# Designing a nanobody against an anti-sigma factor antagonist

The target is the anti-sigma factor antagonist from a Chloroflexota bacterium.

Target sequence: MVETTQFDKVDVIKASGRIDSHTAPELKEAFDGLLEKKRYSLVIDMSEIDFLSSSGVWVLLETQKRCRRRKRGDLVIASANDNIQKTLDLAGLMHFMKMYEDVDAAVGSF

Starting nanobody, numbered sequentially along the chain: QVQLVESGGGLVQAGGSLRLSCAASGFTRSVIIRAWYRQAPGKEREWVAAIAVIGGETKYADSVKGRFTISRDNAKNTVYLQMNSLKPEDTAVYYCYVFDTGRYWGQGTQVTVSA

Folding the sequences together gives this model.
Amino acid sequence: MVETTQFDKVDVIKASGRIDSHTAPELKEAFDGLLEKKRYSLVIDMSEIDFLSSSGVWVLLETQKRCRRRKRGDLVIASANDNIQKTLDLAGLMHFMKMYEDVDAAVGSF
Amino acid sequence: QVQLVESGGGLVQAGGSLRLSCAASGFTRSVIIRAWYRQAPGKEREWVAAIAVIGGETKYADSVKGRFTISRDNAKNTVYLQMNSLKPEDTAVYYCYVFDTGRYWGQGTQVTVSA
């Protein structure tokens, strides 16, 4: 399940449950919709995500690339639990994406 | 399915250079990040550098910034680590790494930097 909340020029995308090959397309559609509206300052709220596959990691990295094109913005991560942080570390994504303890910190980073 | 083969290690004097190669086969479009790690005797394996396959962005550990460069040749499905201004503390077995449908490691190549 994916929900989007707007904070001035920052959009927070909250996903819950598993992000796998079945559900990653829903996440991608949410990001694509925001990019079509020229919203490039994005936070992925991972507080209710309990699993993240390579399909999910690909969506995150591709979306971040699109946000950063011409230095327009970024995609940052908020509220990842310990298991998700381990997955991001093992995938190598922690080296390419900024992480924050909570949504307020992530929003404030813009 | 995914096979990673490192080469280019050896013995070099401090201040010298080496270029490591990691040839890969069996990759799918889900390959996202390629990286180099290293492990000195008695120490944990540590991250050295990474390159994102989409976009080509590179990142480096603080200990190697300015001295090491990761690059790729997509036609050869090969990633390189150019190591300049080598120090004795760079001595380690260097491993290439891929995250695809799982975690894949090469067999490693020894780099030894003499004082």

All structures and binding outcomes here come from prediction rather than measurement.

## The binder's CDR1 and Tyr97

In the starting binder, what would you expect isoleucine 33 to valine plus tyrosine 97 to leucine to do to binding, if anything?

Result: Weaken it, by prediction. In the parent, meaning the best design so far, binder Ile33 rests against target Leu61, Gly92, Leu93 and Phe96, while binder Tyr97 hydrogen-bonds to the backbone of target Leu90. Valine is shorter and leucine lacks a hydroxyl, but the variant cannot be placed reliably, so either could be responsible.

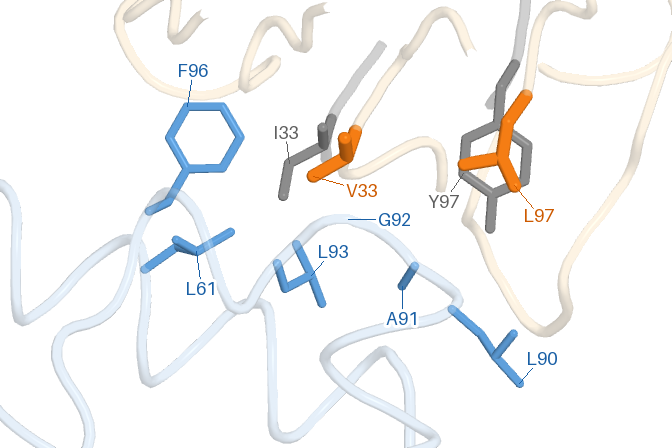
Isoleucine 33 to valine and tyrosine 97 to leucine (old side chains gray, new orange), with target Leu61, Leu90 and Phe96 in blue. Each close-up shows one of several predicted models, with close polar atoms joined by dashes; the text goes by what most predictions agree on, which may be fewer bonds.

Does combining alanine 50 to isoleucine, threonine 58 to leucine, tyrosine 97 to methionine and phenylalanine 99 to isoleucine impair binding?

Result: Yes, predicted binding is impaired. The binder loses its Tyr97 hydroxyl and the Phe99 ring that lies against target Ser54 and Ala91. No dependable pose emerges, and no single substitution can be blamed.

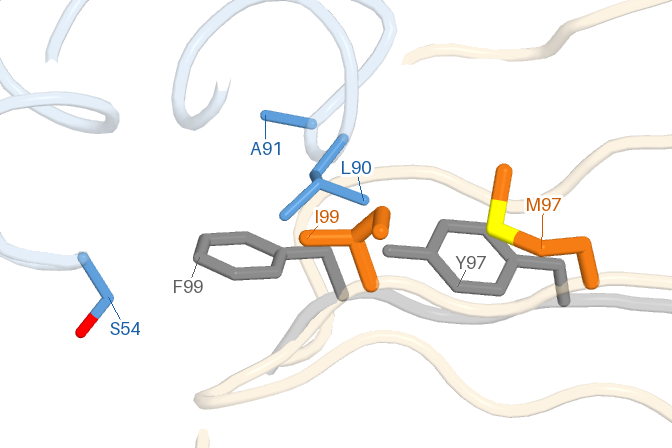
Phenylalanine 99 to isoleucine and tyrosine 97 to methionine, with target Ser54, Leu90 and Ala91.

Should you expect isoleucine 33 to aspartate to leave binding intact, or change it?

Result: Change it, for the worse, in the model. The pose is uncertain, but a charge probably suits the greasy patch of target Leu61, Leu93 and Phe96 poorly.

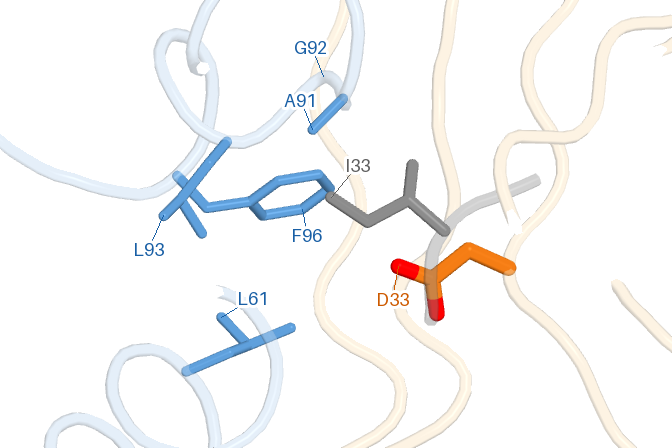
Isoleucine 33 to aspartate, laid onto the parent's pose, with target Leu61, Leu93 and Phe96.

What might isoleucine 32 to aspartate plus tyrosine 97 to leucine do to binding?

Result: Weaker binding is predicted. The parent's Ile32 nestles among target Ser54, Val57, Trp58 and Leu61. Charging this largely nonpolar contact could hurt, as could losing the tyrosine's hydrogen bond; the variant has no trustworthy pose.

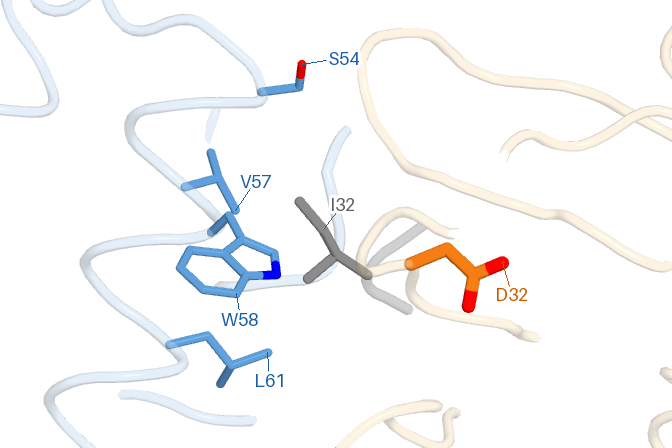
Isoleucine 32 to aspartate, laid onto the parent's pose, with target Ser54, Val57, Trp58 and Leu61.

## Binder loops along the target helices

Does glycine 55 to leucine impair binding?

Result: No, it improves predicted binding, and this variant becomes the parent. Glycine makes no lasting contact, whereas leucine reaches target Leu61, Lys65 and Phe96, probably burying more nonpolar surface.

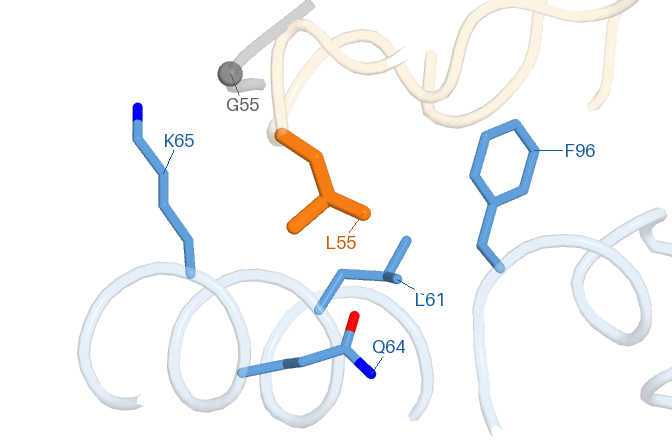
Glycine 55 to leucine, with target Leu61, Lys65 and Phe96.

Should serine 30 to proline plus aspartate 100 to serine leave binding intact, or change it?

Result: The predicted change is for the better, and both are kept. The old residues only graze the target. Now binder Pro30 lies against target Trp58, binder Ser100 makes a backbone hydrogen bond with target Ser54, and binder Tyr97 settles against target Ala91. Either substitution could supply the gain.

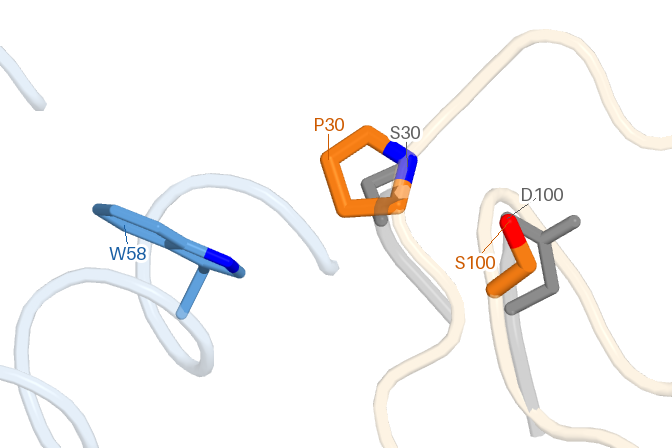
Serine 30 to proline and aspartate 100 to serine, with target Trp58.

What would you expect lysine 59 to tryptophan to do to binding?

Result: Probably nothing, the model suggests, so the parent stays. Both side chains touch target His95 and Phe96. Tryptophan adds a hydrogen bond to that histidine, but binder Trp47 trades its own contact there for target Gly92, perhaps offsetting any benefit.

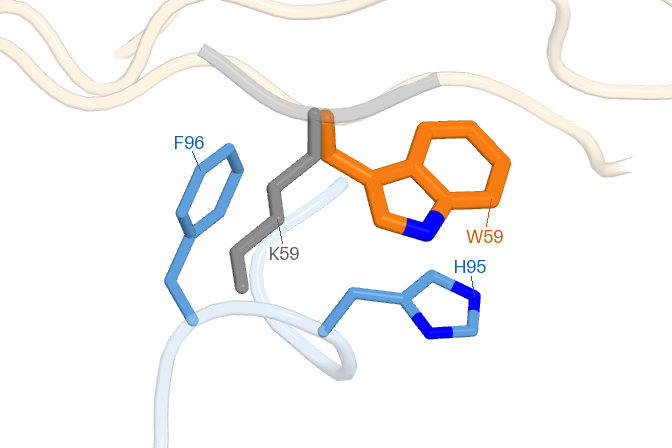
Lysine 59 to tryptophan, with target His95 and Phe96.

Does combining isoleucine 33 to tyrosine, isoleucine 54 to valine, leucine 55 to phenylalanine and tyrosine 97 to aspartate impair binding?

Result: Yes, predicted binding is severely impaired. Three nonpolar contacts spanning target Trp58, Leu61 and Phe96 are reshaped, and a charge replaces the tyrosine bonded to the target backbone at Leu90 and Ala91. The variant finds no convincing placement, and the causes cannot be separated.

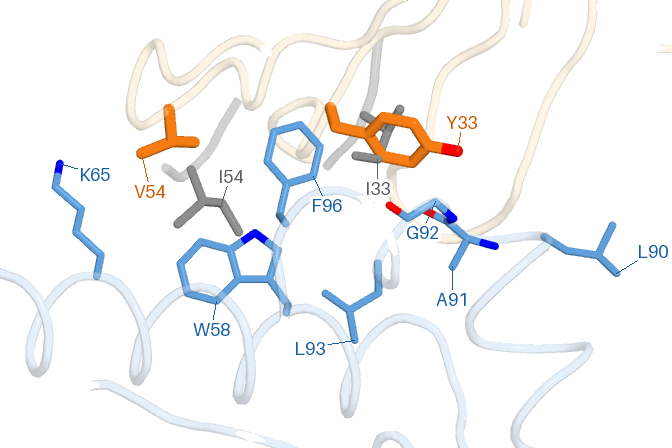
Isoleucine 33 to tyrosine and isoleucine 54 to valine, with target Trp58, Lys65, Leu93 and Phe96.

Should phenylalanine 99 to aspartate leave binding intact, or change it?

Result: Change it, much for the worse, by prediction. Ring packing against target Ser54, Val57 and Ala91 gives way to a hydrogen bond with that serine. Binder Ile32 also loses target Val57 as nearby contacts rearrange. New polar bonds apparently cannot replace the nonpolar cover.

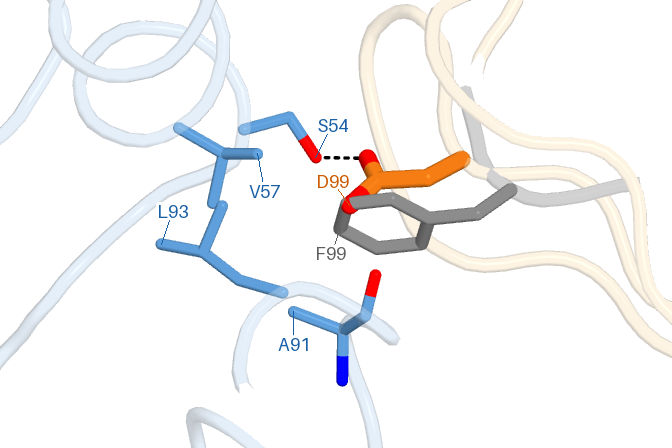
Phenylalanine 99 to aspartate, with target Ser54, Val57 and Ala91.

What might alanine 52 to isoleucine plus leucine 55 to methionine do to binding?

Result: Weaken it, in the model. Binder Ile52 gains target Leu61, but binder Met55 keeps only target Lys65. Binder Ile33 and Lys59 lose target Phe96 and His95, respectively. The extra bulk at 52 may crowd its neighbors, or methionine may fit less well.

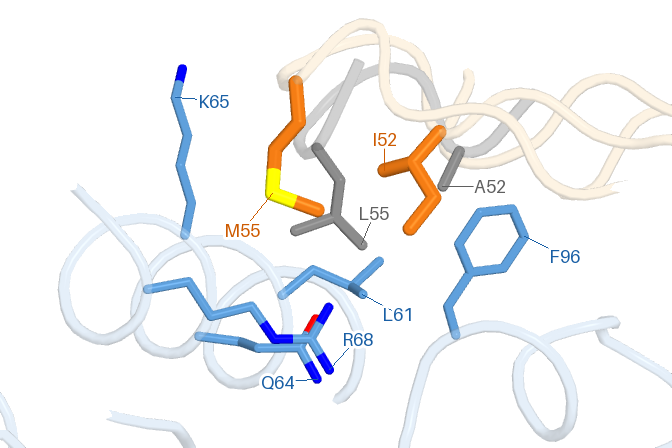
Leucine 55 to methionine and alanine 52 to isoleucine, with target Leu61, Lys65 and Phe96.

Does isoleucine 54 to tyrosine impair binding?

Result: Yes, modelled binding is impaired. Tyrosine retains target Trp58, Leu61 and Glu62 and adds packing against target Lys65, yet binder Leu55 comes off target Phe96. The larger ring may disturb that neighboring contact.

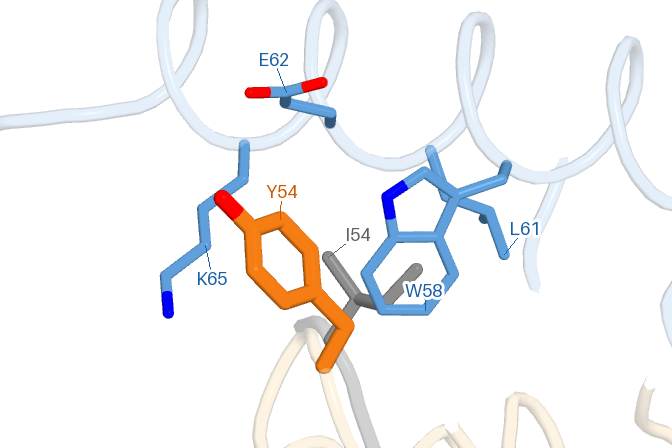
Isoleucine 54 to tyrosine, with target Trp58, Leu61, Glu62 and Lys65.

Should proline 30 to serine plus tyrosine 97 to arginine leave binding intact, or change it?

Result: A large change for the worse is predicted. The proline resting on target Trp58 is gone, and a flexible, charged side chain replaces the ring beside target Leu90 and Ala91. Either may matter, though the pose is unresolved.

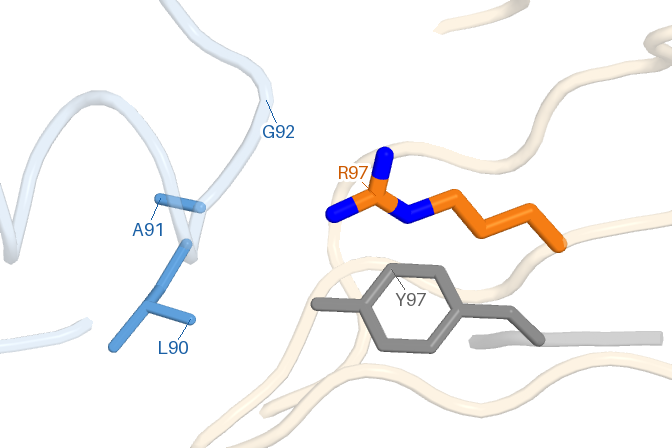
Tyrosine 97 to arginine, with target Leu90, Ala91 and Gly92.

## Around target Ala91, Gly92 and Phe96

What would you expect arginine 34 to methionine plus phenylalanine 99 to tyrosine to do to binding?

Result: Strengthen it, by prediction, and both are carried forward. Neither residue at binder position 34 touches the target consistently, and tyrosine keeps target Ser54 and Ala91 while losing Val57. The contacts do not explain the gain.

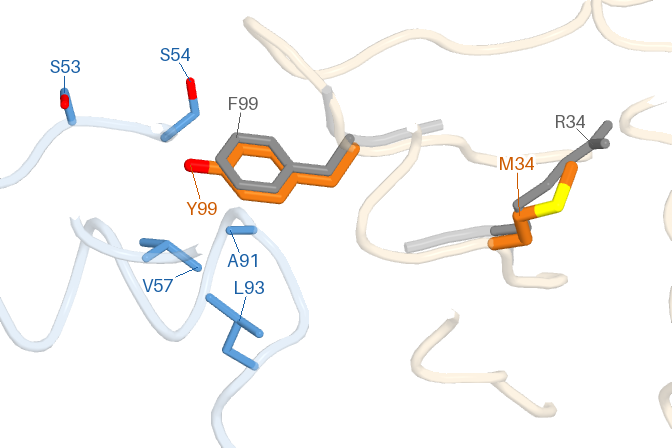
Phenylalanine 99 to tyrosine and arginine 34 to methionine, with target Ser54, Val57 and Ala91.

Does combining valine 31 to isoleucine, alanine 50 to isoleucine, threonine 58 to alanine and threonine 101 to aspartate impair binding?

Result: No, computed binding improves, and all four enter the parent. Binder Ile50 extends from target Phe96 to Gly92 and His95, while the other three make little or no contact. Binder Tyr99 gains target Val57, and binder Lys59 loses target His95. Fuller packing at 50 is a plausible cause, but is not isolated.

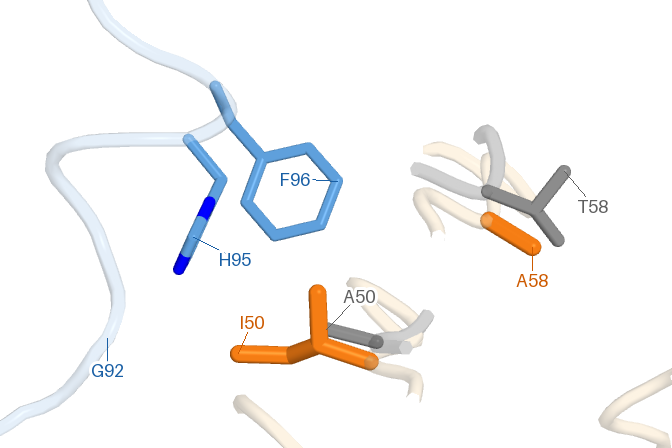
Alanine 50 to isoleucine and threonine 58 to alanine, with target Gly92, His95 and Phe96.

Should isoleucine 50 to glutamine leave binding intact, or change it?

Result: Change it, sharply for the worse, in the model. Glutamine keeps the same neighbors and even hydrogen-bonds to the backbone of target Gly92. Contacts alone do not account for the loss; burying a polar amide may cost more than that bond returns.

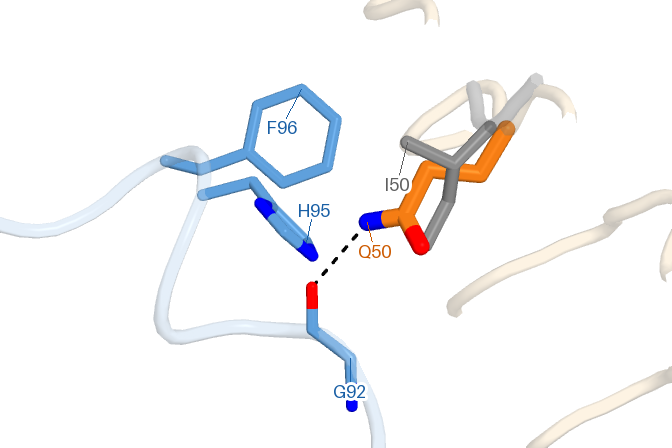
Isoleucine 50 to glutamine, with target Gly92, His95 and Phe96.

What might isoleucine 33 to tyrosine plus aspartate 101 to phenylalanine do to binding?

Result: Much weaker binding is predicted. Both rings add contacts, tyrosine around target Leu61 and Gly92, phenylalanine at target Ser54 and Ser55. However, binder Arg29 loses its hydrogen bond to target Ser55, and binder Ile32 and Ile50 lose target Val57 and Gly92, respectively. The added bulk may disrupt the existing fit.

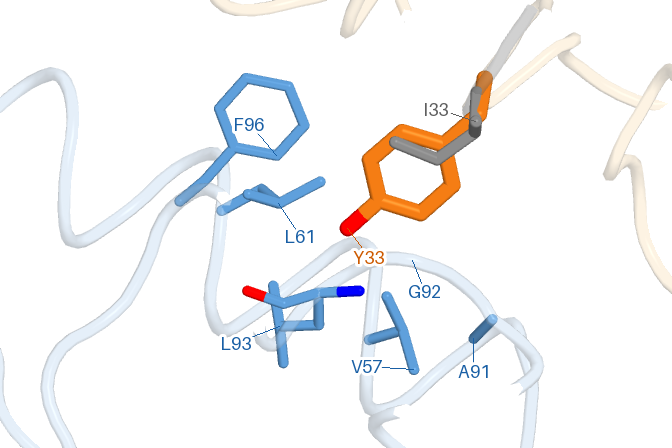
Isoleucine 33 to tyrosine, with target Leu61, Gly92, Leu93 and Phe96.

## Binder position 99 and its surroundings

Does tyrosine 99 to alanine impair binding?

Result: Yes, predicted binding is greatly impaired. Alanine reaches target Ala91 but neither Ser54 nor Val57, and binder Tyr97 loses its hydrogen bond to the target's Ala91 backbone. A methyl group probably leaves this space underfilled.

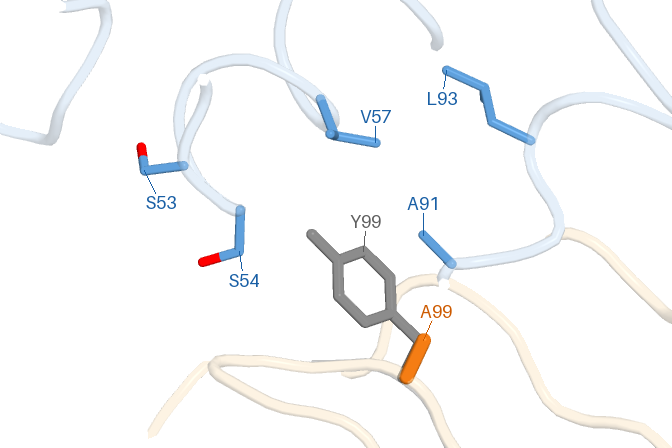
Tyrosine 99 to alanine, with target Ser54, Val57 and Ala91.

Should tyrosine 99 to leucine leave binding intact, or change it?

Result: Leave it about intact, by prediction, and the parent stays. Leucine still covers target Val57 and Ala91, although the binder's CDR1 contacts shift and its Arg29 hydrogen bond disappears. Nonpolar bulk seems to matter more here than an aromatic ring.

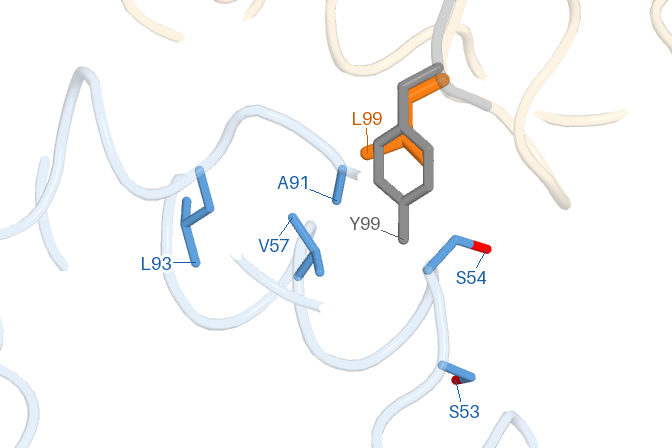
Tyrosine 99 to leucine, with target Ser54, Val57 and Ala91.

What would you expect arginine 29 to glutamine plus tyrosine 99 to lysine to do to binding?

Result: Weaken it, the model suggests. Glutamine drops the hydrogen bond to target Ser55, and lysine touches only target Ala91. The leucine variant tolerates losing that bond, so lysine is the likelier cause, though this is unproven.

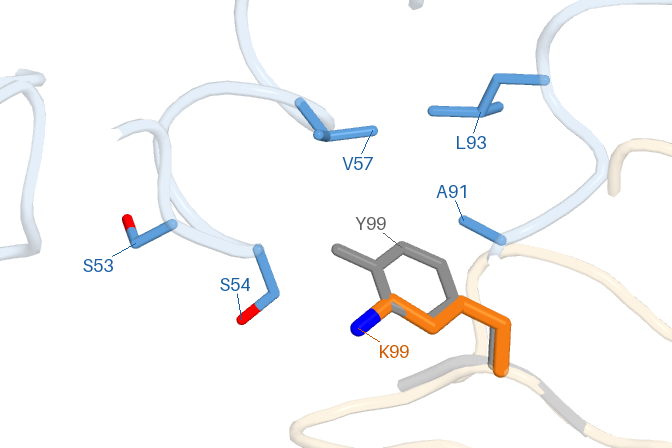
Tyrosine 99 to lysine, with target Ser54, Val57 and Ala91.

## The whole interface

The best design, predicted to bind far better than the start, has acquired Pro30, Ile31, Met34, Ile50, Leu55, Ala58, Tyr99, Ser100 and Asp101.

Its sequence: QVQLVESGGGLVQAGGSLRLSCAASGFTRPIIIMAWYRQAPGKEREWVAIIAVILGEAKYADSVKGRFTISRDNAKNTVYLQMNSLKPEDTAVYYCYVYSDGRYWGQGTQVTVSA

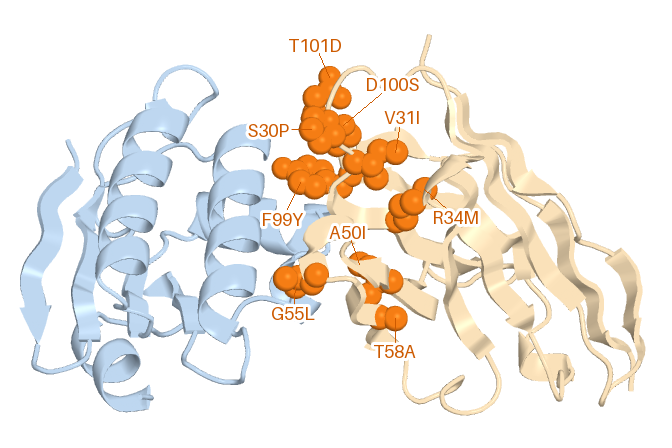
The final complex, target pale blue and binder pale orange, with side chains that differ from the start as orange spheres.

The predictions favor well-fitted nonpolar cover over target Val57, Trp58, Leu61, Ala91, Leu93 and Phe96. On the binder, that means isoleucine at 33, 50 and 54, leucine at 55, and tyrosine, phenylalanine or leucine at 99. Binder Pro30, Ile32, Ala52 and Ser100 also look worth keeping, as does Tyr97 with its hydrogen bonds to the target backbone, although these positions change only in combinations. A salt bridge from binder Glu57 to target Arg68 is present in both the starting and best designs but goes untested.

The predictions disfavor aspartate at binder positions 33 and 99, a polar amide at 50, a tiny side chain at 99, and a bulky ring at 54 or possibly 33. They favor preserving the nonpolar fit over adding hydrogen bonds or contacts at its expense.